The site on this WYL domain-containing protein from Pseudomonadota posed a mixed chemical problem. A hydrophobic patch lay between a proline-rich loop and a cluster of acidic and basic side chains, so an antibody Fv had to cover nonpolar surface while accommodating charges of both signs.

Target sequence: MNEMSSPVETARSGPPPSPATIFEAIVKQQAVAASYNRGEVTLAPHVIYTRHDEIYVDAITLDRDGRPPKEEKLGAFKLSGLAGLRITPRRFTPSALFDPKDKRYEGTLLMAVEQG

Starting Fv: VH: EVQLVESGGGLVQPGGSLRLSCAASGFTFSGVLMNWVRQAPGKGLEWVGEIFSYKRVVTTHYAESVKGRFTISRDDSKNSLYLQMNSLKTEDTAVYYCARQIFGKDSKGTFLNYLDPWGQGTTVTVSS VL: DIVMTQTPLSLSVTPGQPASISCKSSQSLVRSEEYTSLNWVLQKPGQSPQRLIYEVSNRFSGVPDRFSGSGSGTDFTLKISRVEAEDVGVYYCMQSLEGITFGQGTKLEIK

This is the structural model for those sequences.
């Protein structure tokens, strides 16, 4: 079950996001923090891929506006909307919700967490 | 075997324009994050910007000192990276390097995030 | 931006003697207990930069064991136990945690 990012996330605060930050977070299995849709999120990025001429990150939300979500979801986040994107000290382990063989990643996958 | 070769440097007047090229070989170019780094005479290394591309998706980021004046582009079918420099200033005088960025882990699980290889550089001189 | 500050900026060493180069970052490069995004790069005279050390202390293949890196947090050191003529060049620390930034460089010369 994925959460689709809003295409109207045009106002940004902080530096523009770089795919390098997500590449690093995926390799290290460390959560990232950003402003997204005017809220603060902490995300566990599982895969970075292309879709509709944009870079997307499917991630588990670990925290939104200082509160952990009630249930685990693998949401889709548009990279360009992750304002102030930075790596945090919080580590994560890959979620069973992530399936690297999902058809959405076919031919578009750039990097994904190692699933041990 | 993995090589990057810059070209297009030269002498240009302040306010002028110049386009640099970087030819890549020996690796799969698409989906690789590439960087421009420059070095003014007698000075240290300064990051200029990065570009990522895969299929039709392109992202770029620039140092504040060049934002709005420099544009990084690439053509994955030609294994080529470009730097378009406009509104050049004397402060832009430098050797310009392209460099590939590597992400990964070594055999011991140690994180890898570094630039390799670097090209040989191409010299840009901005003077009257 | 993370600012990297090297000292000294120039170093003149008698062959066979040790050398030590300091690098300080404006904010911690440690985001977890296991990872520190600090690399060292060497530029020999007339050459392009080349990789030297990754993740504070790990030598790339072909780098002599007289090179060692150490440090944590904001303070890092590159040491050469016995300087040789081939070690002449400019040494840069480089952070890759948030973008890429370099120290000013330390020019190593032989006396």
């Amino acid at each position: 079950m994925n959460e689709m990012s809003s295409p109207v996330e045009t106002a940004r605060s902080g530096p523009p996001p770089s795919p390098a930050t997500i590449f690093e977070a995926i390799v290290k299995q460390q959560a990232v923090a950003a402003s997204y849709n005017r809220g603060e999120v902490t995300l566990a990025p599982h895969v970075i891929y292309t879709r509709h001429d944009e870079i997307y990150v499917d991630a588990i939300t670990l925290d939104r506006d200082g509160r952990p979500p009630k249930e685990e979801k693998l949401g889709a986040f548009k990279l360009s909307g992750l304002a102030g994107l930075r790596i945090t000290p919080r580590r994560f382990t890959p979620s069973a919700l992530f399936d690297p063989k999902d058809k959405r990643y076919e031919g578009t996958l750039l990097m994904a967490v190692e699933q041990g | 075997e993995v090589q990057l070769v810059e070209s297009g440097g030269g002498l240009v007047q302040p306010g002028g324009s110049l386009r640099l090229s970087c030819a890549a070989s020996g690796f799969t170019f698409s989906g690789v994050l590439m960087n421009w780094v420059r070095q003014a005479p007698g000075k240290g290394l300064e990051w200029v910007g990065e570009i990522f591309s895969y299929k039709r998706v392109v992202t770029t980021h620039y140092a504040e000192s060049v934002k709005g004046r420099f544009t990084i582009s690439r053509d994955d079918s030609k294994n080529s990276l470009y730097l378009q420099m406009n509104s050049l200033k004397t402060e832009d005088t430098a050797v310009y390097y392209c460099a590939r960025q590597i992400f990964g882990k070594d055999s011991k699980g140690t994180f890898l995030n570094y630039l390799d290889p670097w090209g040989q550089g191409t010299t840009v001189t901005v003077s009257s | 931006d993370i600012v990297m500050t090297q000292t000294p900026l120039s170093l003149s060493v008698t062959p066979g003697q040790p050398a030590s180069i300091s690098c300080k970052s404006s904010q911690s490069l440690v985001r977890s207990e296991e990872y520190t995004s600090l690399n060292w790069v060497l530029q020999k005279p007339g050459q392009s930069p080349q990789r030297l050390i990754y993740e504070v202390s790990n030598r790339f293949s072909g780098v002599p064991d007289r090179f060692s890196g150490s440090g944590s947090g904001t303070d890092f050191t590159l040491k050469i136990s016995r300087v040789e003529a081939e070690d002449v060049g400019v040494y840069y620390c480089m952070q890759s945690l948030e973008g890429i930034t370099f120290g000013q460089g330390t020019k190593l010369e032989i006396k």

All structures and outcomes were computed rather than measured, with each sequence change judged by its predicted interface. Binder residues are marked HC (heavy chain) or LC (light chain), and unmarked residues belong to the target. Numbering is sequential along each chain and follows no antibody scheme.

In the starting model, HC Phe52 of CDR-H2 rested on Pro19, Phe23, Ile55 and Leu110. CDR-H3 lay along the helix bearing Ala20 to Lys28, and CDR-L1 faced Glu24, Lys28 and Arg91. This design served as the first baseline, the running best from which each variant was made.

## Variant 1

HC p.Thr59Val with LC p.Leu97Tyr was predicted to improve binding. HC Thr59 had only grazed Pro19 and Ile55, whereas valine, with a methyl in place of the hydroxyl, packed against Pro19. LC Leu97 had brushed Glu24, and the tyrosine found no lasting partner. Elsewhere, HC Tyr54 gained a hydrogen bond to the Gly107 backbone, and LC Arg31 formed a salt bridge with Glu24 while approaching the like-charged Lys28. A better nonpolar match at Pro19 was plausible, although neither substitution was isolated. Both entered the baseline.

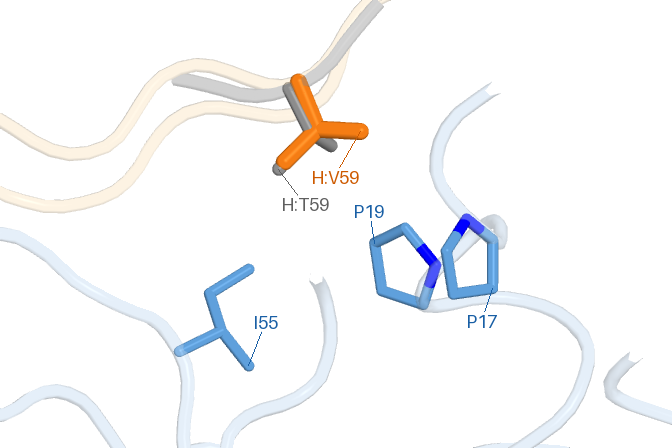
HC p.Thr59Val beside Pro17, Pro19 and Ile55, with the old side chain gray, the new one orange and target residues blue. Only one of the repeated predictions is pictured each time, with dashes for its possible hydrogen bonds; the text goes by what most predictions agree on, which may be fewer bonds.

## Variant 2

The combination of HC p.Tyr54Ser, HC p.Val57Ile and HC p.Val59Thr was expected to be a weaker binder and was dropped. HC Tyr54 had covered Thr50, Thr108 and Leu110 and bonded to the Gly107 backbone, but serine scarcely reached that surface. HC Ile57 kept valine's partners, while HC Thr59 loosened the contact with Pro19. The pose shifted, and HC Lys55 also lost its bond to Gly107. No single cause could be separated out.

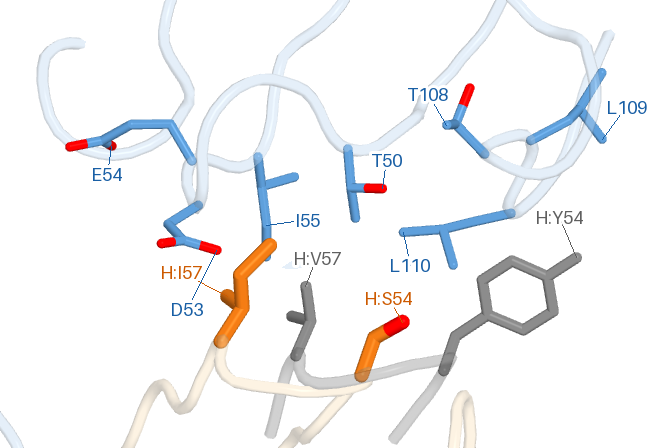
HC p.Val57Ile and HC p.Tyr54Ser with Thr50, Asp53, Glu54, Ile55, Thr108 and Leu110.

## Variant 3

Together, LC p.Arg31Leu and LC p.Tyr35Asp were predicted to impair binding. Leucine lay against Ile87, Thr88 and Pro89 but gave up the salt bridge to Glu24 and a backbone hydrogen bond with Gln30. LC Asp35 stayed against Lys28 and added a salt bridge to Arg91, and LC Ser37 bonded to Glu24. These gains apparently did not repay the loss of the arginine, the aromatic ring or both. The baseline stood.

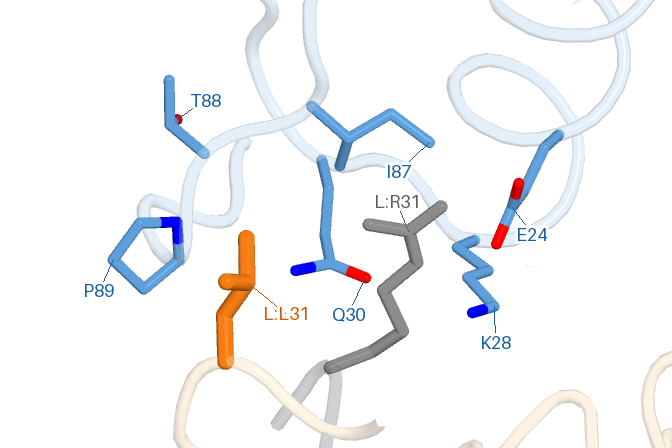
LC p.Arg31Leu among Glu24, Lys28, Gln30, Ile87, Thr88 and Pro89.

## Variant 4

HC p.Tyr54Gly, HC p.Arg56Asn and HC p.Val59Thr were jointly predicted to be severely damaging and were not kept. The original residues had supplied packing around Leu110, a salt bridge to Asp53 and contact with Pro19, respectively. The variant could not be placed reliably on the target, so its contacts were unknown. Weakening several supports while adding a flexible glycine may have unsettled CDR-H2.

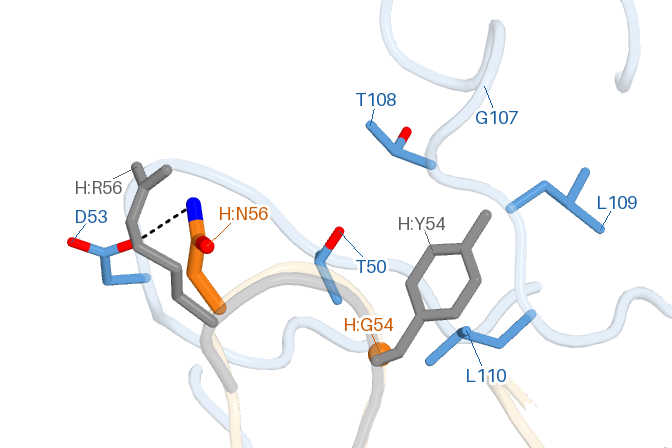
HC p.Tyr54Gly and HC p.Arg56Asn with Thr50, Asp53 and Gly107 to Leu110.

## Variant 5

With HC p.Tyr54Gly and LC p.Glu34Gly, the Fv was expected to be a much weaker binder. The pair removed both the ring lying over Leu110 and the carboxylate paired with Arg91. No dependable pose emerged, leaving lost contacts and added loop flexibility as competing explanations. The baseline was retained.

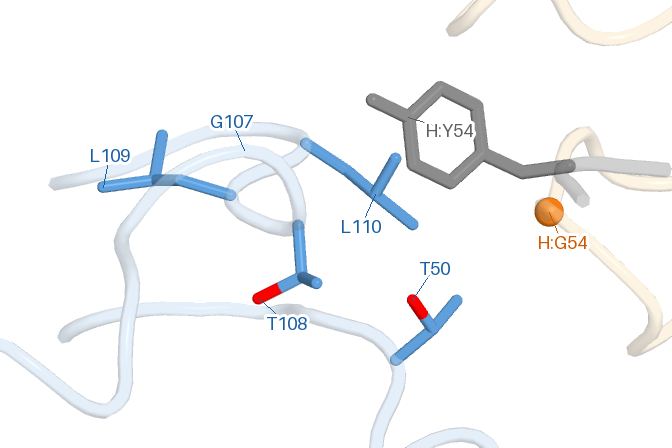
HC p.Tyr54Gly with Thr50 and the stretch from Gly107 to Leu110.

## Variant 6

Combining HC p.Phe52Trp, HC p.Val57Ile and LC p.Tyr35Trp was predicted to impair binding greatly, and none was adopted. Each larger side chain kept its predecessor's partners, LC Trp35 also reached Arg91, and HC Tyr54 lost contact with Thr108. Such small differences did not explain so large a decline. Crowding was possible, for instance where HC Phe52 had already covered the hydrophobic patch.

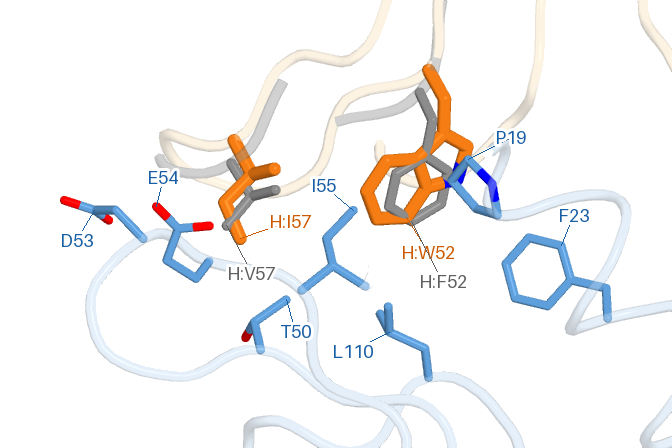
HC p.Phe52Trp and HC p.Val57Ile with Pro19, Phe23, Thr50, Asp53, Glu54, Ile55 and Leu110.

## Variant 7

On its own, LC p.Ser32Gly was predicted to be highly damaging. Serine had made only glancing contact with Gln30, and glycine made equally little with Pro89. LC Arg31 moved away from Lys28, which should, if anything, have eased repulsion. The contacts offered no explanation, though glycine may have left CDR-L1 less well organized. Serine stayed.

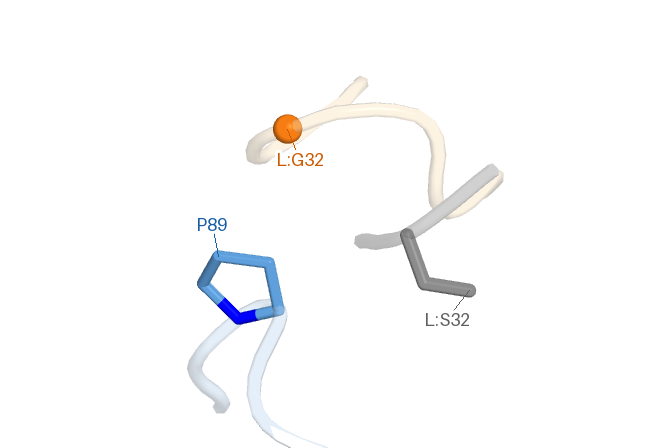
LC p.Ser32Gly near Pro89, with the old binder superimposed on the new pose.

## Variant 8

The variant carrying LC p.Tyr35Phe was expected to be a weaker binder, so tyrosine was kept. Both rings lay against Lys28, and no lost contact accounted for the result. Because only the hydroxyl differed, the inference was that a polar tip suited this highly charged part of the target.

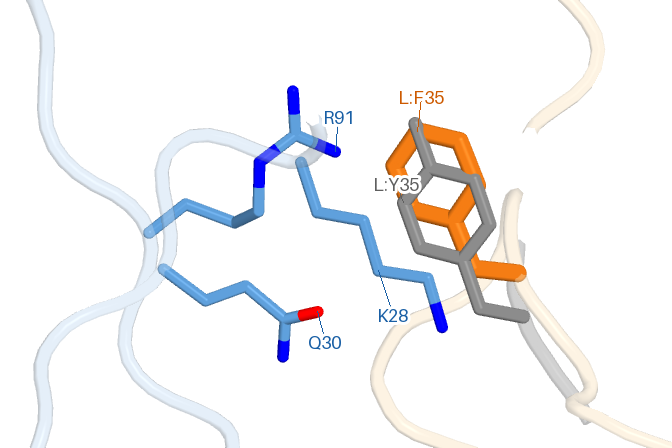
LC p.Tyr35Phe beside Lys28, Gln30 and Arg91.

## Variant 9

LC p.Glu34Asp was predicted to impair binding and was set aside. Both acids formed a salt bridge with Arg91, so charge alone did not distinguish them. Aspartate is shorter by one methylene and may have reached its partner with poorer geometry or some strain in the loop.

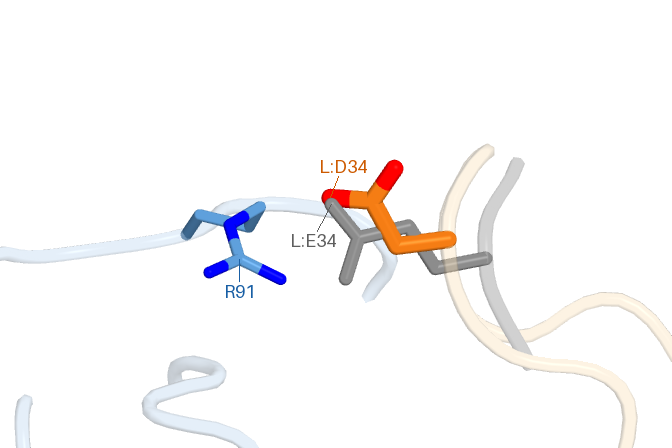
LC p.Glu34Asp opposite Arg91.

## Variant 10

The single substitution HC p.Glu50Gly was predicted to be damaging. Glutamate had accepted a hydrogen bond from Ser18 in the proline-rich loop, whereas glycine made no consistent contact. Losing this polar anchor was the simplest reading, although a gap at the base of CDR-H2 could also have contributed. The baseline kept glutamate.

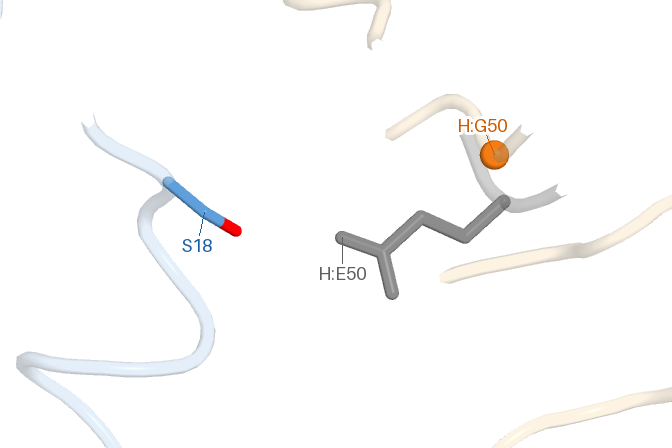
HC p.Glu50Gly next to Ser18.

## Variant 11

The single substitution LC p.Ser37Leu was predicted to be advantageous. Serine had lightly touched Glu24 and Lys28, and leucine only skimmed Glu24, so the main changes lay elsewhere. LC Ser32 now hydrogen-bonded to Gln30 and the Thr88 backbone and rested against Pro89. LC Arg31 lost its backbone bond with Gln30 but also its proximity to Lys28, and HC Lys55's counterpart in CDR-H3, HC Lys105, lost its bond to the Val27 backbone. The bulkier leucine probably acted indirectly by reseating CDR-L1. It joined the baseline.

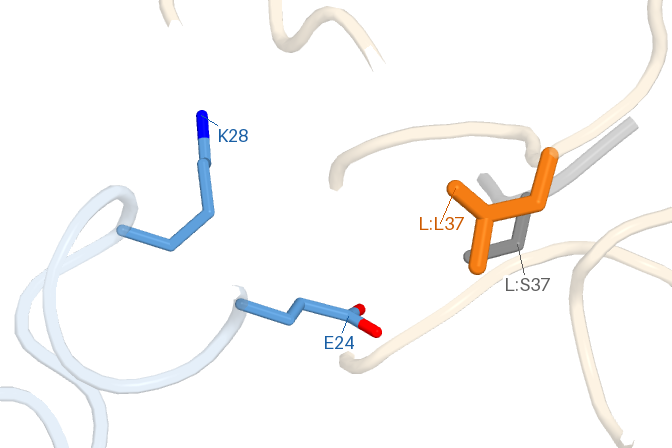
LC p.Ser37Leu beside Glu24 and Lys28.

## Variant 12

An Fv bearing HC p.Arg56Asn, HC p.Val59Thr and HC p.Gly104Tyr was expected to be a far weaker binder and was discarded. Asparagine hardly reached Asp53, against which arginine had packed. HC position 59 stayed marginal to Pro19 and Ile55, and HC Tyr104 engaged Val27 no more than glycine had. HC Tyr54 also lost its bond to Gly107. These modest changes left the size of the decline unexplained, though CDR-H3 may have needed glycine's backbone freedom.

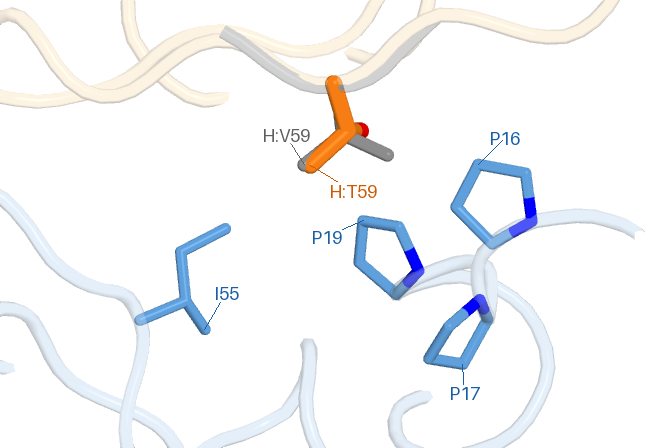
HC p.Val59Thr with Pro16, Pro17, Pro19 and Ile55.

## Variant 13

Neutralizing a charge through LC p.Glu33Gln was predicted to impair binding. Neither side chain held a stable contact with the target, but nearby LC Tyr35 lost a hydrogen bond that it had been making to Gln30. The acid may have helped to position the loop or complemented the target's basic residues from a distance. It remained in the baseline.

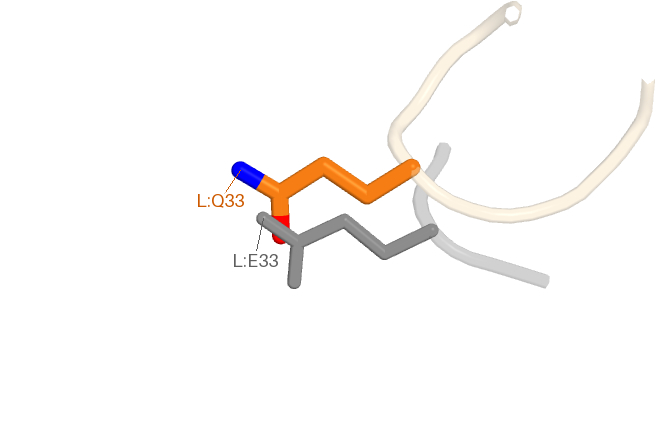
LC p.Glu33Gln, with no target residue near enough to be drawn.

## Variant 14

With HC p.Tyr54Ala, HC p.Arg56Asn and HC p.Val58Ile, the Fv was expected to be a stronger binder, and all three were carried forward. Alanine surrendered the bond to Gly107 and most of the packing against Thr50 and Leu110. Asparagine preserved the contact with Asp53 and added a hydrogen bond to it, while HC position 58 had no regular target partner before or after.

The new bond may have helped, but HC Asn56 had also appeared in two much poorer variants, both containing HC Thr59. Likewise, serine and glycine at HC position 54 had come with different accompanying substitutions, so alanine could not be ranked against them. The gain belonged to the combination, in which the tyrosine was dispensable.

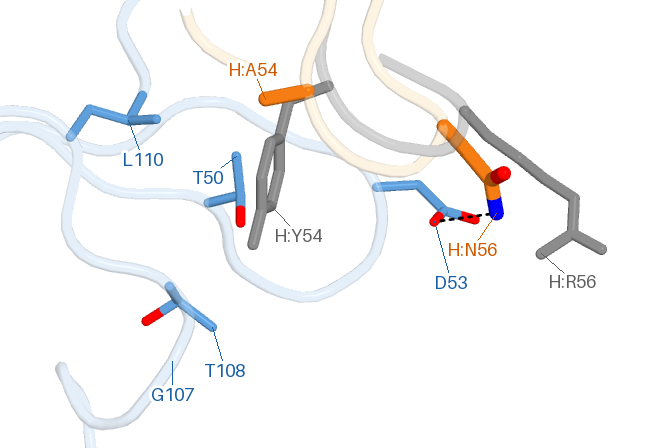
HC p.Tyr54Ala and HC p.Arg56Asn with Thr50, Asp53, Gly107, Thr108 and Leu110.

## Variant 15

HC p.Lys105Phe was predicted to be strongly damaging. In the baseline, lysine lay across Val27 and formed a salt bridge with Glu114. Phenylalanine touched both residues but could not pair with the acid, which probably explained the loss. New contacts from HC His61 to Pro16 and the Pro17 backbone did not compensate, and lysine was retained.

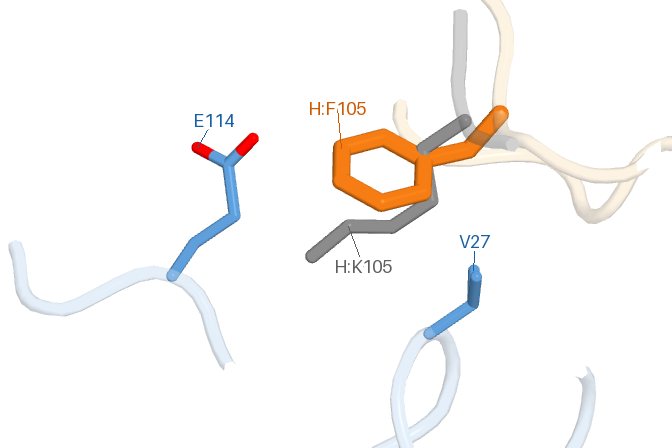
HC p.Lys105Phe with Val27 and Glu114.

## Variant 16

Pairing HC p.Val59Thr with LC p.Glu34Arg was predicted to impair binding severely, leaving the baseline unchanged. HC Val59 had sat loosely by Pro16, Pro17, Pro19 and Ile55, while LC Glu34 by then bridged both Lys28 and Arg91. The variant's pose was too uncertain to interpret. Repulsion between the new arginine and those basic residues was a likely cause, although the threonine may have shared responsibility.

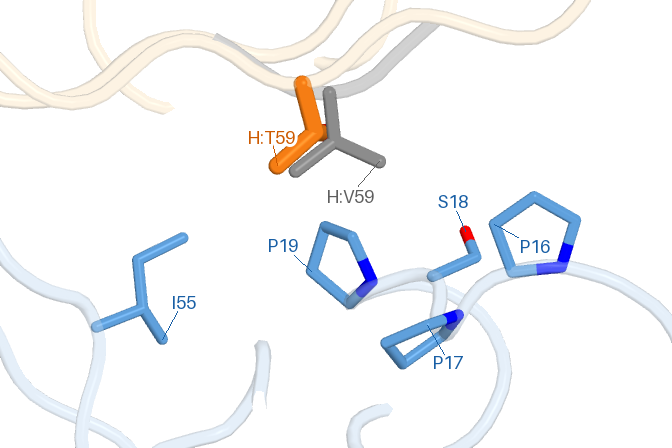
HC p.Val59Thr with Pro16, Pro17, Ser18, Pro19 and Ile55.

## Variant 17

HC p.Phe111Tyr together with LC p.Glu34Met was predicted to be damaging, and neither was kept. Tyrosine covered Glu24, Val27 and Lys28 as phenylalanine had. Methionine lay against Arg91 but forfeited the salt bridges to it and to Lys28. That loss plausibly outweighed new contacts from HC His61 to Pro16, the HC Gly109 backbone to Lys28 and LC Tyr35 to Gln30, though a cost from the added hydroxyl was not excluded.

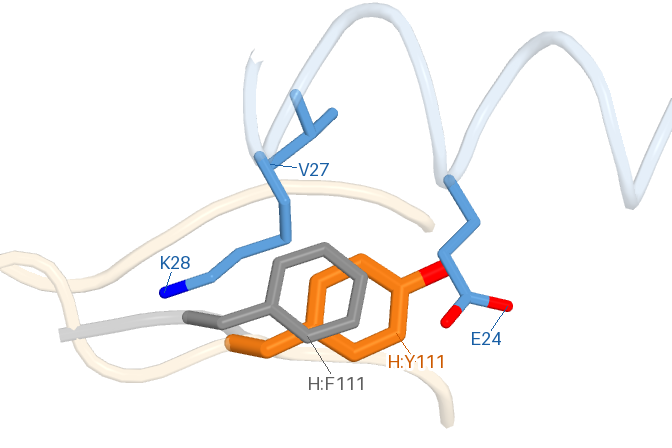
HC p.Phe111Tyr against Glu24, Val27 and Lys28.

## Final design and site preferences

Variant 14 was the best overall and was expected to be a much stronger binder than the starting Fv, with a confidently modelled interface. It carried HC p.Tyr54Ala, HC p.Arg56Asn, HC p.Val58Ile, HC p.Thr59Val, LC p.Ser37Leu and LC p.Leu97Tyr.

Final Fv: VH: EVQLVESGGGLVQPGGSLRLSCAASGFTFSGVLMNWVRQAPGKGLEWVGEIFSAKNVIVTHYAESVKGRFTISRDDSKNSLYLQMNSLKTEDTAVYYCARQIFGKDSKGTFLNYLDPWGQGTTVTVSS VL: DIVMTQTPLSLSVTPGQPASISCKSSQSLVRSEEYTLLNWVLQKPGQSPQRLIYEVSNRFSGVPDRFSGSGSGTDFTLKISRVEAEDVGVYYCMQSYEGITFGQGTKLEIK

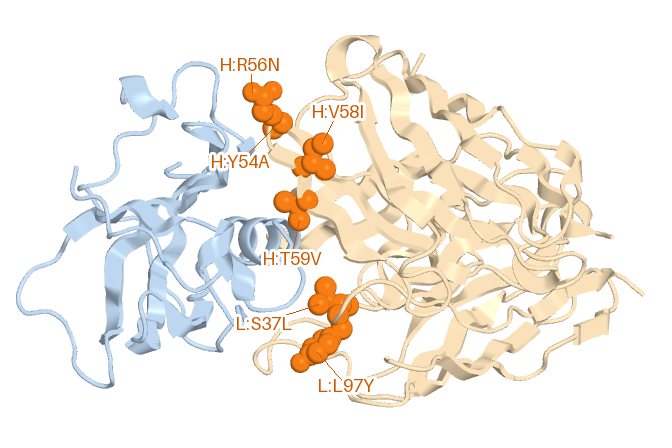
The whole final complex, with the target pale blue, the binder pale orange and side chains that differ from the start as orange spheres.

The predictions favored a nonpolar center bordered by well-matched polar groups. HC Phe52 covered Pro19, Phe23, Ile55 and Leu110, with HC Val57 alongside, while HC Phe103 and HC Phe111 lined the helix. Their roles were inferred mainly from contacts, since none was varied alone. In CDR-H2, the preferred set was HC Ala54, HC Asn56 and HC Ile58 with HC Val59, and every combination that restored HC Thr59 fared worse.

At the border, single substitutions supported HC Glu50 for hydrogen bonding to Ser18, a positive HC Lys105 opposite Glu114, and the longer acid, LC Glu34, opposite Arg91. CDR-L1 also did best with LC Ser32, an acidic LC Glu33, the hydroxyl of LC Tyr35 and the bulk of LC Leu37, while LC Arg31 paired with Glu24. The predictions argued against introducing glycine into these loops, removing or reversing the charges facing Arg91 and Glu114, and enlarging several already packed side chains at once.